A tryptophan in a surface loop, with charged residues close by, is the most distinctive feature of this site on a DUF4325 domain-containing protein from Pseudomonadota. The site also includes an acidic loop and a largely hydrophobic helical face. The binder is an antibody Fv.

Target sequence: MINNKITIDVSQFSEDPWGRDEQDNPISSGAAFRKQYLIEAFNQYDKVIVDFSKLQDMPDSGFLGESFVGLVKHDGFTYEEVLKKLVVLPQDEFYPITVEQIITLARDEYKRVNMQGK

Starting Fv sequence: VH: EVQLVQSGAEVKKPGSSVKVSCKASGGTDGNYIISWVRQAPGQGLEWMGGILVILGIINYAQKFQGRVTITADESTSTAYMELSSLRSEDTAVYYCARYLDDEDGPIDSWGQGTLVTVSS VL: NFMLTQPHSVSESPGKTVTISCTRSSGKIISRRVYWYQQRPGSAPTTVIYRLGKLASGVPDRFSGSIDSSSNSASLTISGLKTEDEADYYCQSKVKNPVALVFGGGTKLTVL

A model of the two together, with the target as the first chain:
């Protein structure tokens, strides 16, 4: 049982979230979503439920990467923390798998570079 | 600016397979997608499938599921599309097309096309 | 899944204006996810509308794109028609997954 969790309804941030940052999308980018919702949630809660279910379409990989991998690259979280705390809705064949692949490929690239080029 | 160069035209027998290559030069940074789109004579554009290259995420149009295989070799900046169990109705020009998923944008580059003729 | 429906053909005289429609069968049409391509015979397609009605590089400003939410459709409008505009035009959009595309059936523009 999750005793300390938050649910973030992405459609309340934007009906059409897309793009990495302000240069892509000045209104509702992945960087904006991370800064406004994710940093605080990941600091305060054991589980962070990010709910895409009310969106018509899955956001692009730029949005997803900047939102979740950006927590590691910019905001001091570890890949292990993000993967442990994050729950993605809807639990279908697309959203959880796509988001996990984006995060784990970034983690694996980080390990490969740091093991090879130290 | 990226350029996509495809392999040459092929003549194939029914029941065989064809593998078309698509080599990208320039502009290979980012999370780009290589899509395969075909066009039969006098017909419209038909999406076959695509690959988000850096992540290895592949999606196929349901019509081609089980007959098409899309791969990419990042070290050579080359994507491949293989279509098996060829029929005469597979005669078409096959295009590769690229877009950057990071920007959620349109196709920004098309290959020159590869004519595949399936004849007995 | 959804379909994008275009008229099979349109024709108009040089100097006039033509509009090519693109109607989405289900789900809301989103202007930044509707793209337009021009294809001349024997050539690969080229991008005309980049995003949010923005023109691709080198496309004359007599080309424009728009959205009509009430009919769930997008439109490509070409004013001041020239004979060089004679081509096939395709609308295209994306589906739920970042790698999946949907093309309209195409519209043959004849300039007479």
């Amino acid at each position: 049982m999750i005793n300390n969790k938050i649910t973030i309804d992405v459609s309340q941030f934007s009906e059409d979230p897309w793009g990495r940052d302000e240069q892509d999308n000045p209104i509702s980018s992945g960087a904006a979503f991370r800064k406004q919702y994710l940093i605080e949630a990941f600091n305060q809660y054991d589980k962070v439920i990010v709910d895409f279910s009310k969106l018509q379409d899955m956001p692009d990989s730029g949005f997803l990467g900047e939102s979740f991998v950006g927590l590691v690259k910019h905001d001091g979280f570890t890949y292990e923390e993000v993967l442990k705390k994050l729950v993605v809705l809807p639990q279908d064949e697309f959203y959880p798998i796509t988001v996990e692949q984006i995060i784990t490929l970034a983690r694996d690239e980080y390990k490969r570079v740091n093991m090879q080029g130290k | 600016e990226v350029q996509l160069v495809q392999s040459g035209a092929e003549v194939k027998k029914p029941g065989s397979s064809v593998k078309v290559s698509c080599k990208a030069s320039g502009g290979t940074d980012g999370n780009y997608i290589i899509s395969w789109v075909r066009q039969a004579p006098g017909q419209g554009l038909e999406w076959m499938g695509g690959i988000l290259v850096i992540l290895g995420i592949i999606n196929y149009a349901q019509k081609f599921q089980g007959r098409v295989t899309i791969t990419a070799d990042e070290s050579t900046s080359t994507a491949y599309m293989e279509l098996s169990s060829l029929r005469s109705e597979d005669t078409a020009v096959y295009y590769c097309a690229r877009y950057l998923d990071d920007e959620d944008g349109p196709i920004d580059s098309w290959g020159q096309g590869t004519l595949v003729t399936v004849s007995s | 899944n959804f379909m994008l429906t275009q008229p099979h053909s349109v024709s108009e005289s040089p100097g006039k204006t033509v509009t090519i429609s693109c109607t989405r069968s289900s789900g809301k049409i989103i202007s930044r996810r509707v793209y337009w391509y021009q294809q001349r015979p024997g050539s690969a397609p080229t991008t005309v509308i980049y995003r949010l009605g923005k023109l691709a590089s080198g496309v004359p400003d007599r080309f424009s794109g728009s959205i009509d939410s009430s009919s769930n459709s997008a439109s490509l409008t070409i004013s001041g028609l020239k004979t060089e505009d004679e081509a096939d035009y395709y609308c295209q959009s994306k589906v739920k997954n970042p790698v999946a595309l949907v093309f309209g059936g195409g519209t043959k523009l004849t300039v007479l």

All structures and effects on binding described here are plausible estimates from a structure prediction model, and none has been measured. Numbering is sequential along each chain. Binder residues are marked VH or VL, and unmarked residues belong to the target.

In the starting design, VL Arg32 and VL Arg51 lie against Trp18, while VL Arg32 and VL Arg33 form salt bridges with Asp16 and Asp57, respectively. VH Asp101 hydrogen-bonds to Ser61, VH Glu103 pairs with Arg20, and VH Leu55 and VH Ile57 cover the helical face. Each mutant is built on and compared with the incumbent, the best design so far.

## Mutant 1: VL 51 and 94

VL Arg51Trp/Lys94Asn ranks worse than the starting design. VL Arg51, in CDR-H2's light-chain counterpart CDR-L2, rests against Trp18, and VL Lys94 in CDR-L3 grazes Asp57. The mutant cannot be placed confidently on the target. Removing two positive charges near an acidic surface may be responsible, but the substitutions cannot be judged separately.

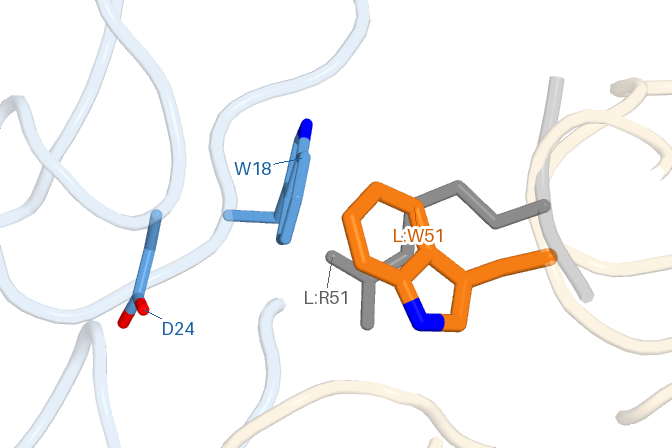
VL Arg51Trp beside Trp18 and Asp24, with the old side chain gray, the new one orange and target residues blue. Throughout, dashed lines are the polar contacts of just the one model drawn; some don't hold up in repeat predictions, and the text doesn't count them.

## Mutant 2: VH 102 and VL 32

The calculation disfavors VH Asp102Asn/VL Arg32Phe. VH Asp102 in CDR-H3 only skims Asp60, Ser61 and Gly62, whereas VL Arg32 in CDR-L1 engages both Asp16 and Trp18. Phenylalanine cannot form the salt bridge to Asp16, a plausible cost, although no reliable pose is available to show it.

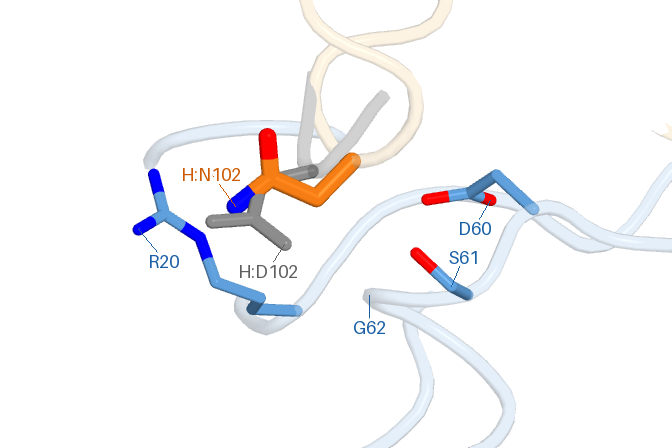
VH Asp102Asn near Arg20, Asp60, Ser61 and Gly62.

## Mutant 3: VH 52 and VL 33

VH Leu52Asn/VL Arg33Phe is predicted to be very harmful. VH Leu52 in CDR-H2 has no persistent target contact, but VL Arg33 in CDR-L1 pairs with Asp57 and hydrogen-bonds to the Met58 backbone. A phenyl ring can do neither. The new binding geometry is uncertain, and the polar VH substitution may also contribute.

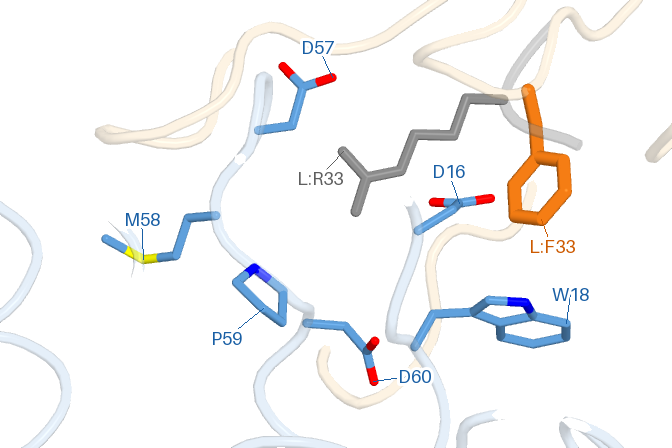
VL Arg33Phe, laid onto the earlier design's pose, near Trp18, Asp57 and Met58.

## Mutant 4: VH 102 and VL 32

For VH Asp102Glu/VL Arg32Tyr, the predicted effect is negative. The VH substitution lengthens an acid that makes only marginal contact, while the VL substitution again removes the charged partner of Asp16. The pose is unresolved, but the two mutants sharing this loss suggest that an aromatic ring is a poor replacement for VL Arg32.

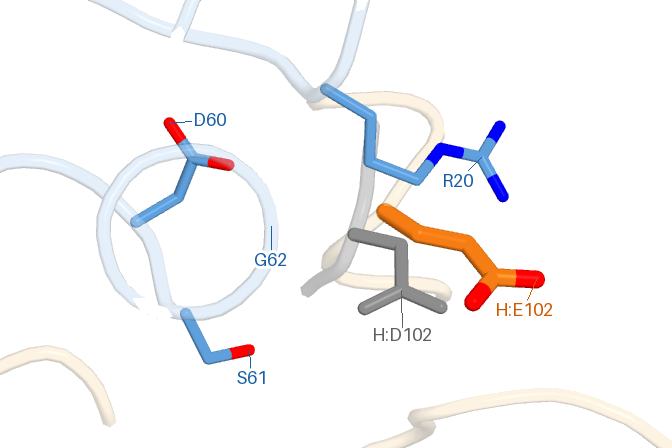
VH Asp102Glu, superimposed on the earlier design's pose, near Arg20, Asp60 and Ser61.

## Mutant 5: VH 52 and 102

VH Leu52Phe/Asp102Glu ranks better and becomes the incumbent. The larger VH Phe52 just reaches Ser61, and VH Glu102 keeps the light contact with Asp60, Ser61 and Gly62. These small changes do not clearly explain the gain. Since the glutamate is acceptable here, the tyrosine is the likelier liability in mutant 4.

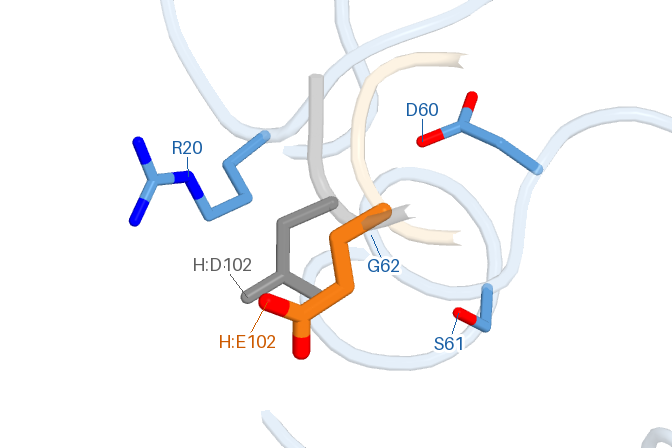
VH Asp102Glu beside Arg20, Asp60, Ser61 and Gly62.

## Mutant 6: VH 54 and VL 30

VH Ile54Lys/VL Ile30Val is predicted to be helpful, and both substitutions are carried forward. In CDR-H2, firm packing on Leu105 gives way to a glancing contact. In CDR-L1, the isoleucine lies against Asp16, whereas the shorter valine only brushes Asp16, Gln56 and Asp57. Less hydrophobic bulk may suit that polar patch, though neither substitution is isolated.

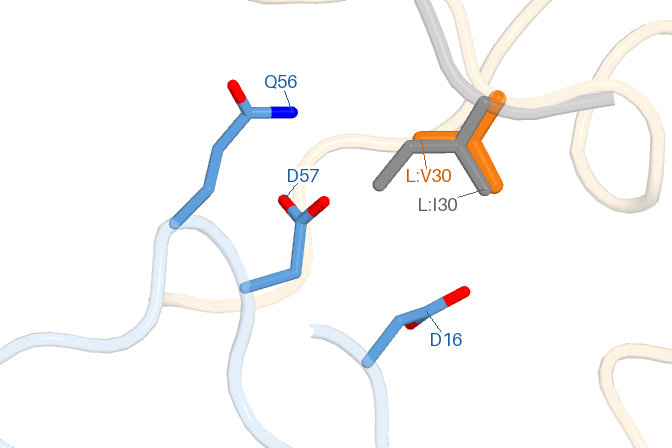
VL Ile30Val among Asp16, Gln56 and Asp57.

## Mutant 7: VL 52

The calculation favors VL Leu52Gly, which joins the incumbent. Neither residue at this CDR-L2 position contacts the target consistently, but VH Glu103 now settles against Trp18. The benefit is presumably indirect, perhaps because removing the side chain lets neighboring loops adjust.

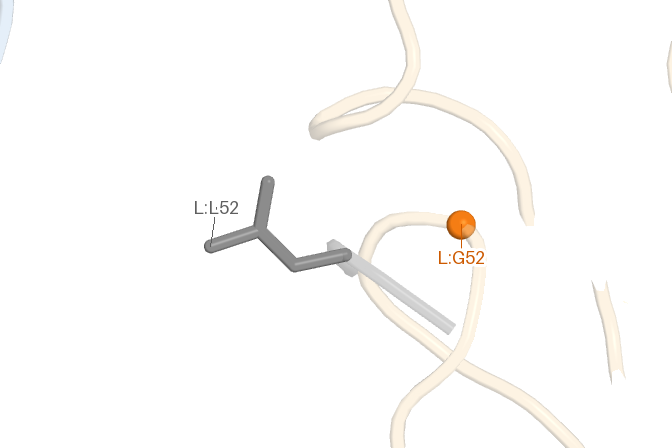
VL Leu52Gly, with the old binder laid onto the new pose and no target residue near enough to draw.

## Mutant 8: VL 98

VL Pro98Phe ranks worse. The CDR-L3 proline sits against Met58, and phenylalanine extends this contact to Asp60, Ser61 and Thr98. VH Glu102 also gains a salt bridge with Arg20. However, VH Ile57 leaves Ile97, VL Lys96 leaves Gln56, and VH Glu103 loses its backbone hydrogen bond to Asp60. The ring seems to gain local packing at the expense of the wider fit.

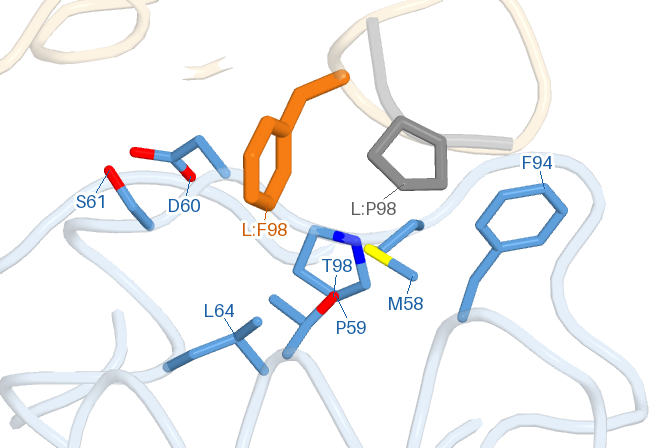
VL Pro98Phe near Met58, Asp60, Ser61, Phe94 and Thr98.

## Mutant 9: VH 55 and VL 94

The predicted effect of VH Leu55Trp/VL Lys94Ser is strongly negative. VH Leu55 in CDR-H2 fits against Gln101 and Ile102, with a backbone hydrogen bond to Gln101. The mutant has no dependable pose. Tryptophan may be too large for this surface, although the loss of VL Lys94 near Asp57, shared with mutant 1, could also matter.

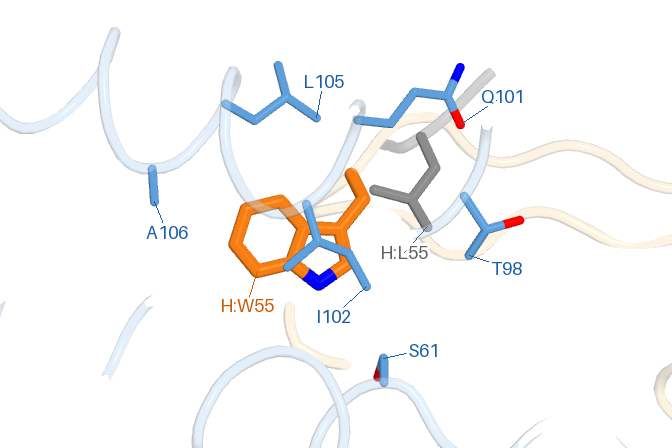
VH Leu55Trp beside Thr98, Gln101, Ile102 and Leu105.

## Mutant 10: VH 102 and VL 95

VH Glu102Ser/VL Val95Gly is favored and replaces the incumbent. VH Ser102 makes a backbone hydrogen bond to Ser61, where the glutamate makes only slight contact, and the substitution removes a negative charge near Asp60. In CDR-L3, glycine gives up the valine's faint contact with Asp57.

Elsewhere, VH Glu103 shifts its packing from Trp18 to Arg20, VH Asp104 approaches the like-charged Asp60, and VL Arg33 loses both its packing and its salt bridge with Asp57. That salt bridge therefore appears dispensable in this arrangement.

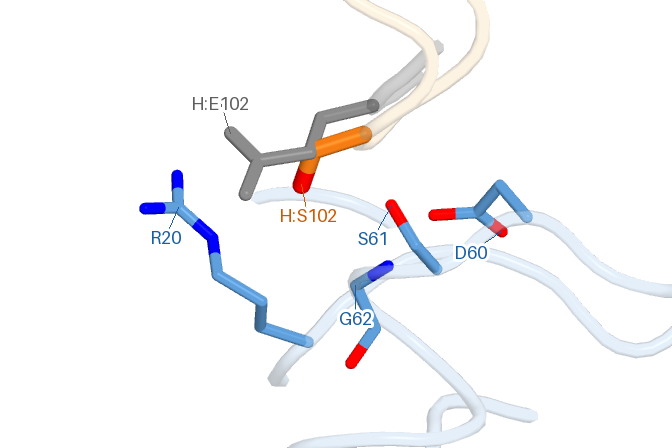
VH Glu102Ser near Arg20, Asp60, Ser61 and Gly62.

## Mutant 11: VH 54 and 102

VH Lys54Ile/Ser102Gly is predicted to be harmful. VH Lys54 by now lies firmly against Leu105, which the restored isoleucine scarcely reaches. VH Gly102 merely grazes Asp60 and lacks the bond to Ser61, and VH Glu103 loses its backbone bond to Asp60. Glycine may loosen CDR-H3, at a cost that new contacts from VH Phe52 and VL Arg33 do not repay.

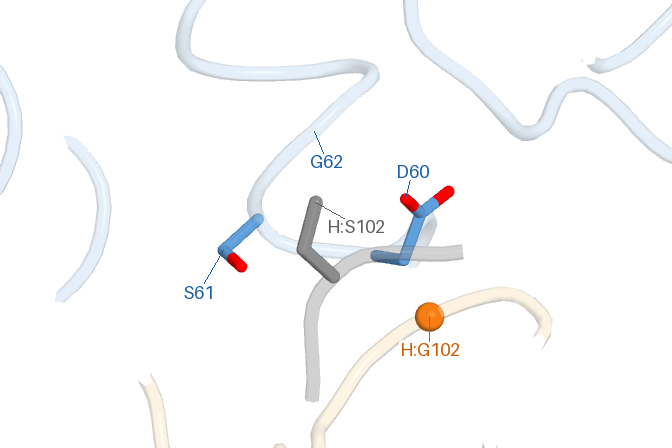
VH Ser102Gly beside Asp60, Ser61 and Gly62.

## Mutant 12: VH 104 and VL 32

VH Asp104Pro/VL Arg32Ser ranks worse than the incumbent. The CDR-H3 proline removes a like charge near Asp60 and rests on Asp24. VL Ser32 still touches Trp18, but offers Asp16 a hydrogen bond in place of a salt bridge. Despite gains elsewhere, including a salt bridge from VL Arg24 to Asp57, both VH Ile57 and VH Asn59 lose Phe94. Either this loss or the missing charge pair at Asp16 could explain the result.

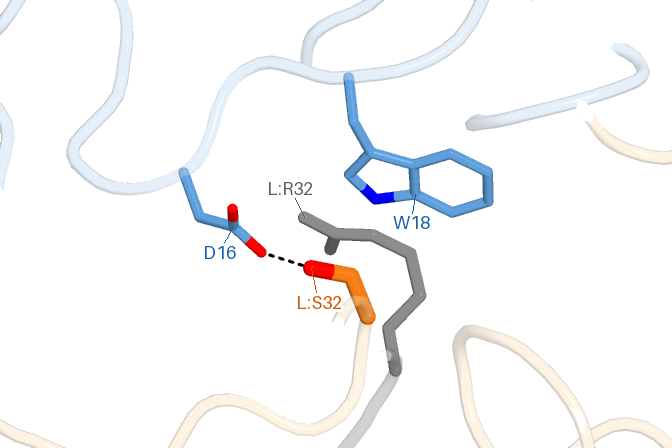
VL Arg32Ser next to Asp16 and Trp18.

## Mutant 13: VH 57

The calculation strongly disfavors VH Ile57Arg. The CDR-H2 isoleucine packs against Phe94 and Thr98, whereas arginine supplies only a hydrogen bond to Thr98. VH Leu55 also loses Ile102, and VH Asn59 and VL Pro98 both lose Phe94. As a single substitution, it gives good grounds to infer that a long, charged side chain disrupts this hydrophobic patch.

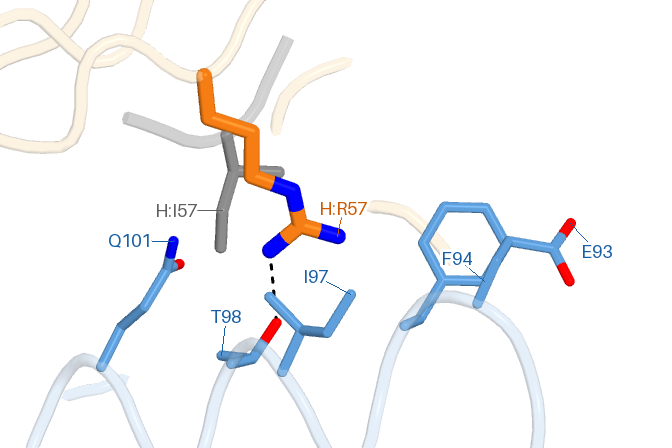
VH Ile57Arg near Phe94, Ile97, Thr98 and Gln101.

## Mutant 14: VH 58 and 103

VH Ile58Ala/Glu103Lys has a negative predicted effect. In CDR-H3, VH Glu103 pairs with Arg20 while lying near the like charges of Asp24 and Asp60. Lysine keeps the backbone bond to Asp60 and pairs with Asp24, but now faces the positive Arg20. Arg20 may be the more valuable partner. VH position 58 has no steady target contact in either form, yet truncating it could weaken support for CDR-H2.

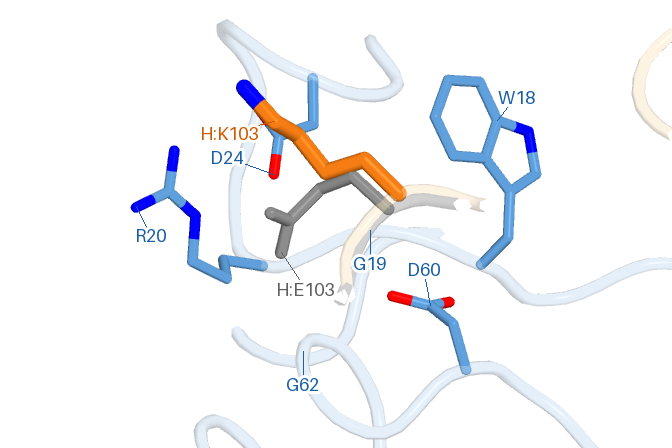
VH Glu103Lys among Trp18, Arg20, Asp24 and Asp60.

## Mutant 15: VL 30 and 95

VL Val30Ile/Gly95Val, which restores two starting residues, ranks far worse. VL Ile30 makes the same faint contacts as the valine it replaces, and VL Val95 brushes Asp57. VL Arg33 regains its salt bridge with Asp57, but VH Ser102 loses its bond to Ser61. The smaller VL residues may thus allow a better seating of CDR-H3, although their separate contributions are unknown.

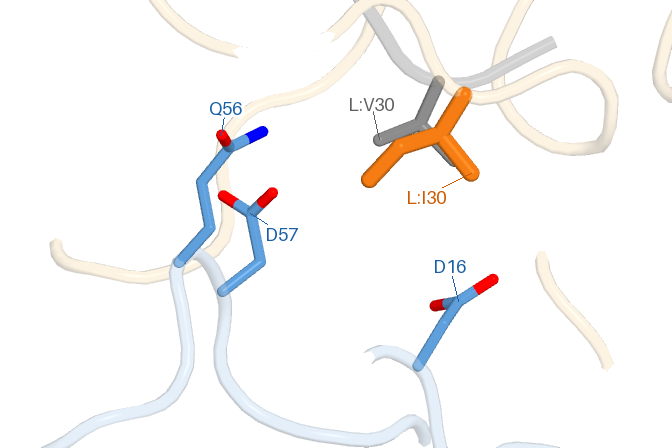
VL Val30Ile beside Asp16, Gln56 and Asp57.

## The resulting design and the preferences of the site

The best design overall is mutant 10, which ranks far better than the start and has a confidently predicted interface. It carries VH Leu52Phe/Ile54Lys/Asp102Ser and VL Ile30Val/Leu52Gly/Val95Gly.

Final Fv sequence: VH: EVQLVQSGAEVKKPGSSVKVSCKASGGTDGNYIISWVRQAPGQGLEWMGGIFVKLGIINYAQKFQGRVTITADESTSTAYMELSSLRSEDTAVYYCARYLDSEDGPIDSWGQGTLVTVSS VL: NFMLTQPHSVSESPGKTVTISCTRSSGKIVSRRVYWYQQRPGSAPTTVIYRGGKLASGVPDRFSGSIDSSSNSASLTISGLKTEDEADYYCQSKGKNPVALVFGGGTKLTVL

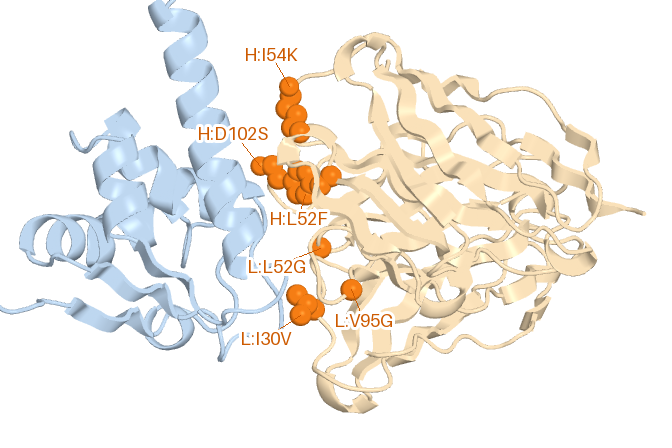
The final complex, with the target pale blue, the binder pale orange and side chains that differ from the start as orange spheres.

On the helical face and neighboring Phe94, the predictions favor hydrophobic side chains of moderate size: VH Leu55 against Gln101, Ile102 and Leu105, VH Ile57 against Phe94 and Thr98, and VL Pro98 against Met58 and Phe94. In CDR-H3 they favor polar residues, with VH Asp101 and VH Ser102 hydrogen-bonding to Ser61 and an acid at VH 103 facing Arg20. In CDR-L1 they favor keeping VL Arg32, which serves both Asp16 and Trp18, and VL Arg33, which bonds to the Met58 backbone. Small residues are preferred at VL 30, 52 and 95, though only the glycine at VL 52 is tested alone.

The clearest substitutions to avoid, according to the predictions, are arginine at VH 57 and phenylalanine at VL 98. Paired substitutions also argue against replacing VL Arg32, VL Arg33 or VL Arg51 with aromatics, enlarging VH Leu55 or reversing the charge at VH 103. Added contacts tend not to be favored when they come at the cost of packing on Phe94 or of the backbone hydrogen bonds from CDR-H3 to Asp60 and Ser61.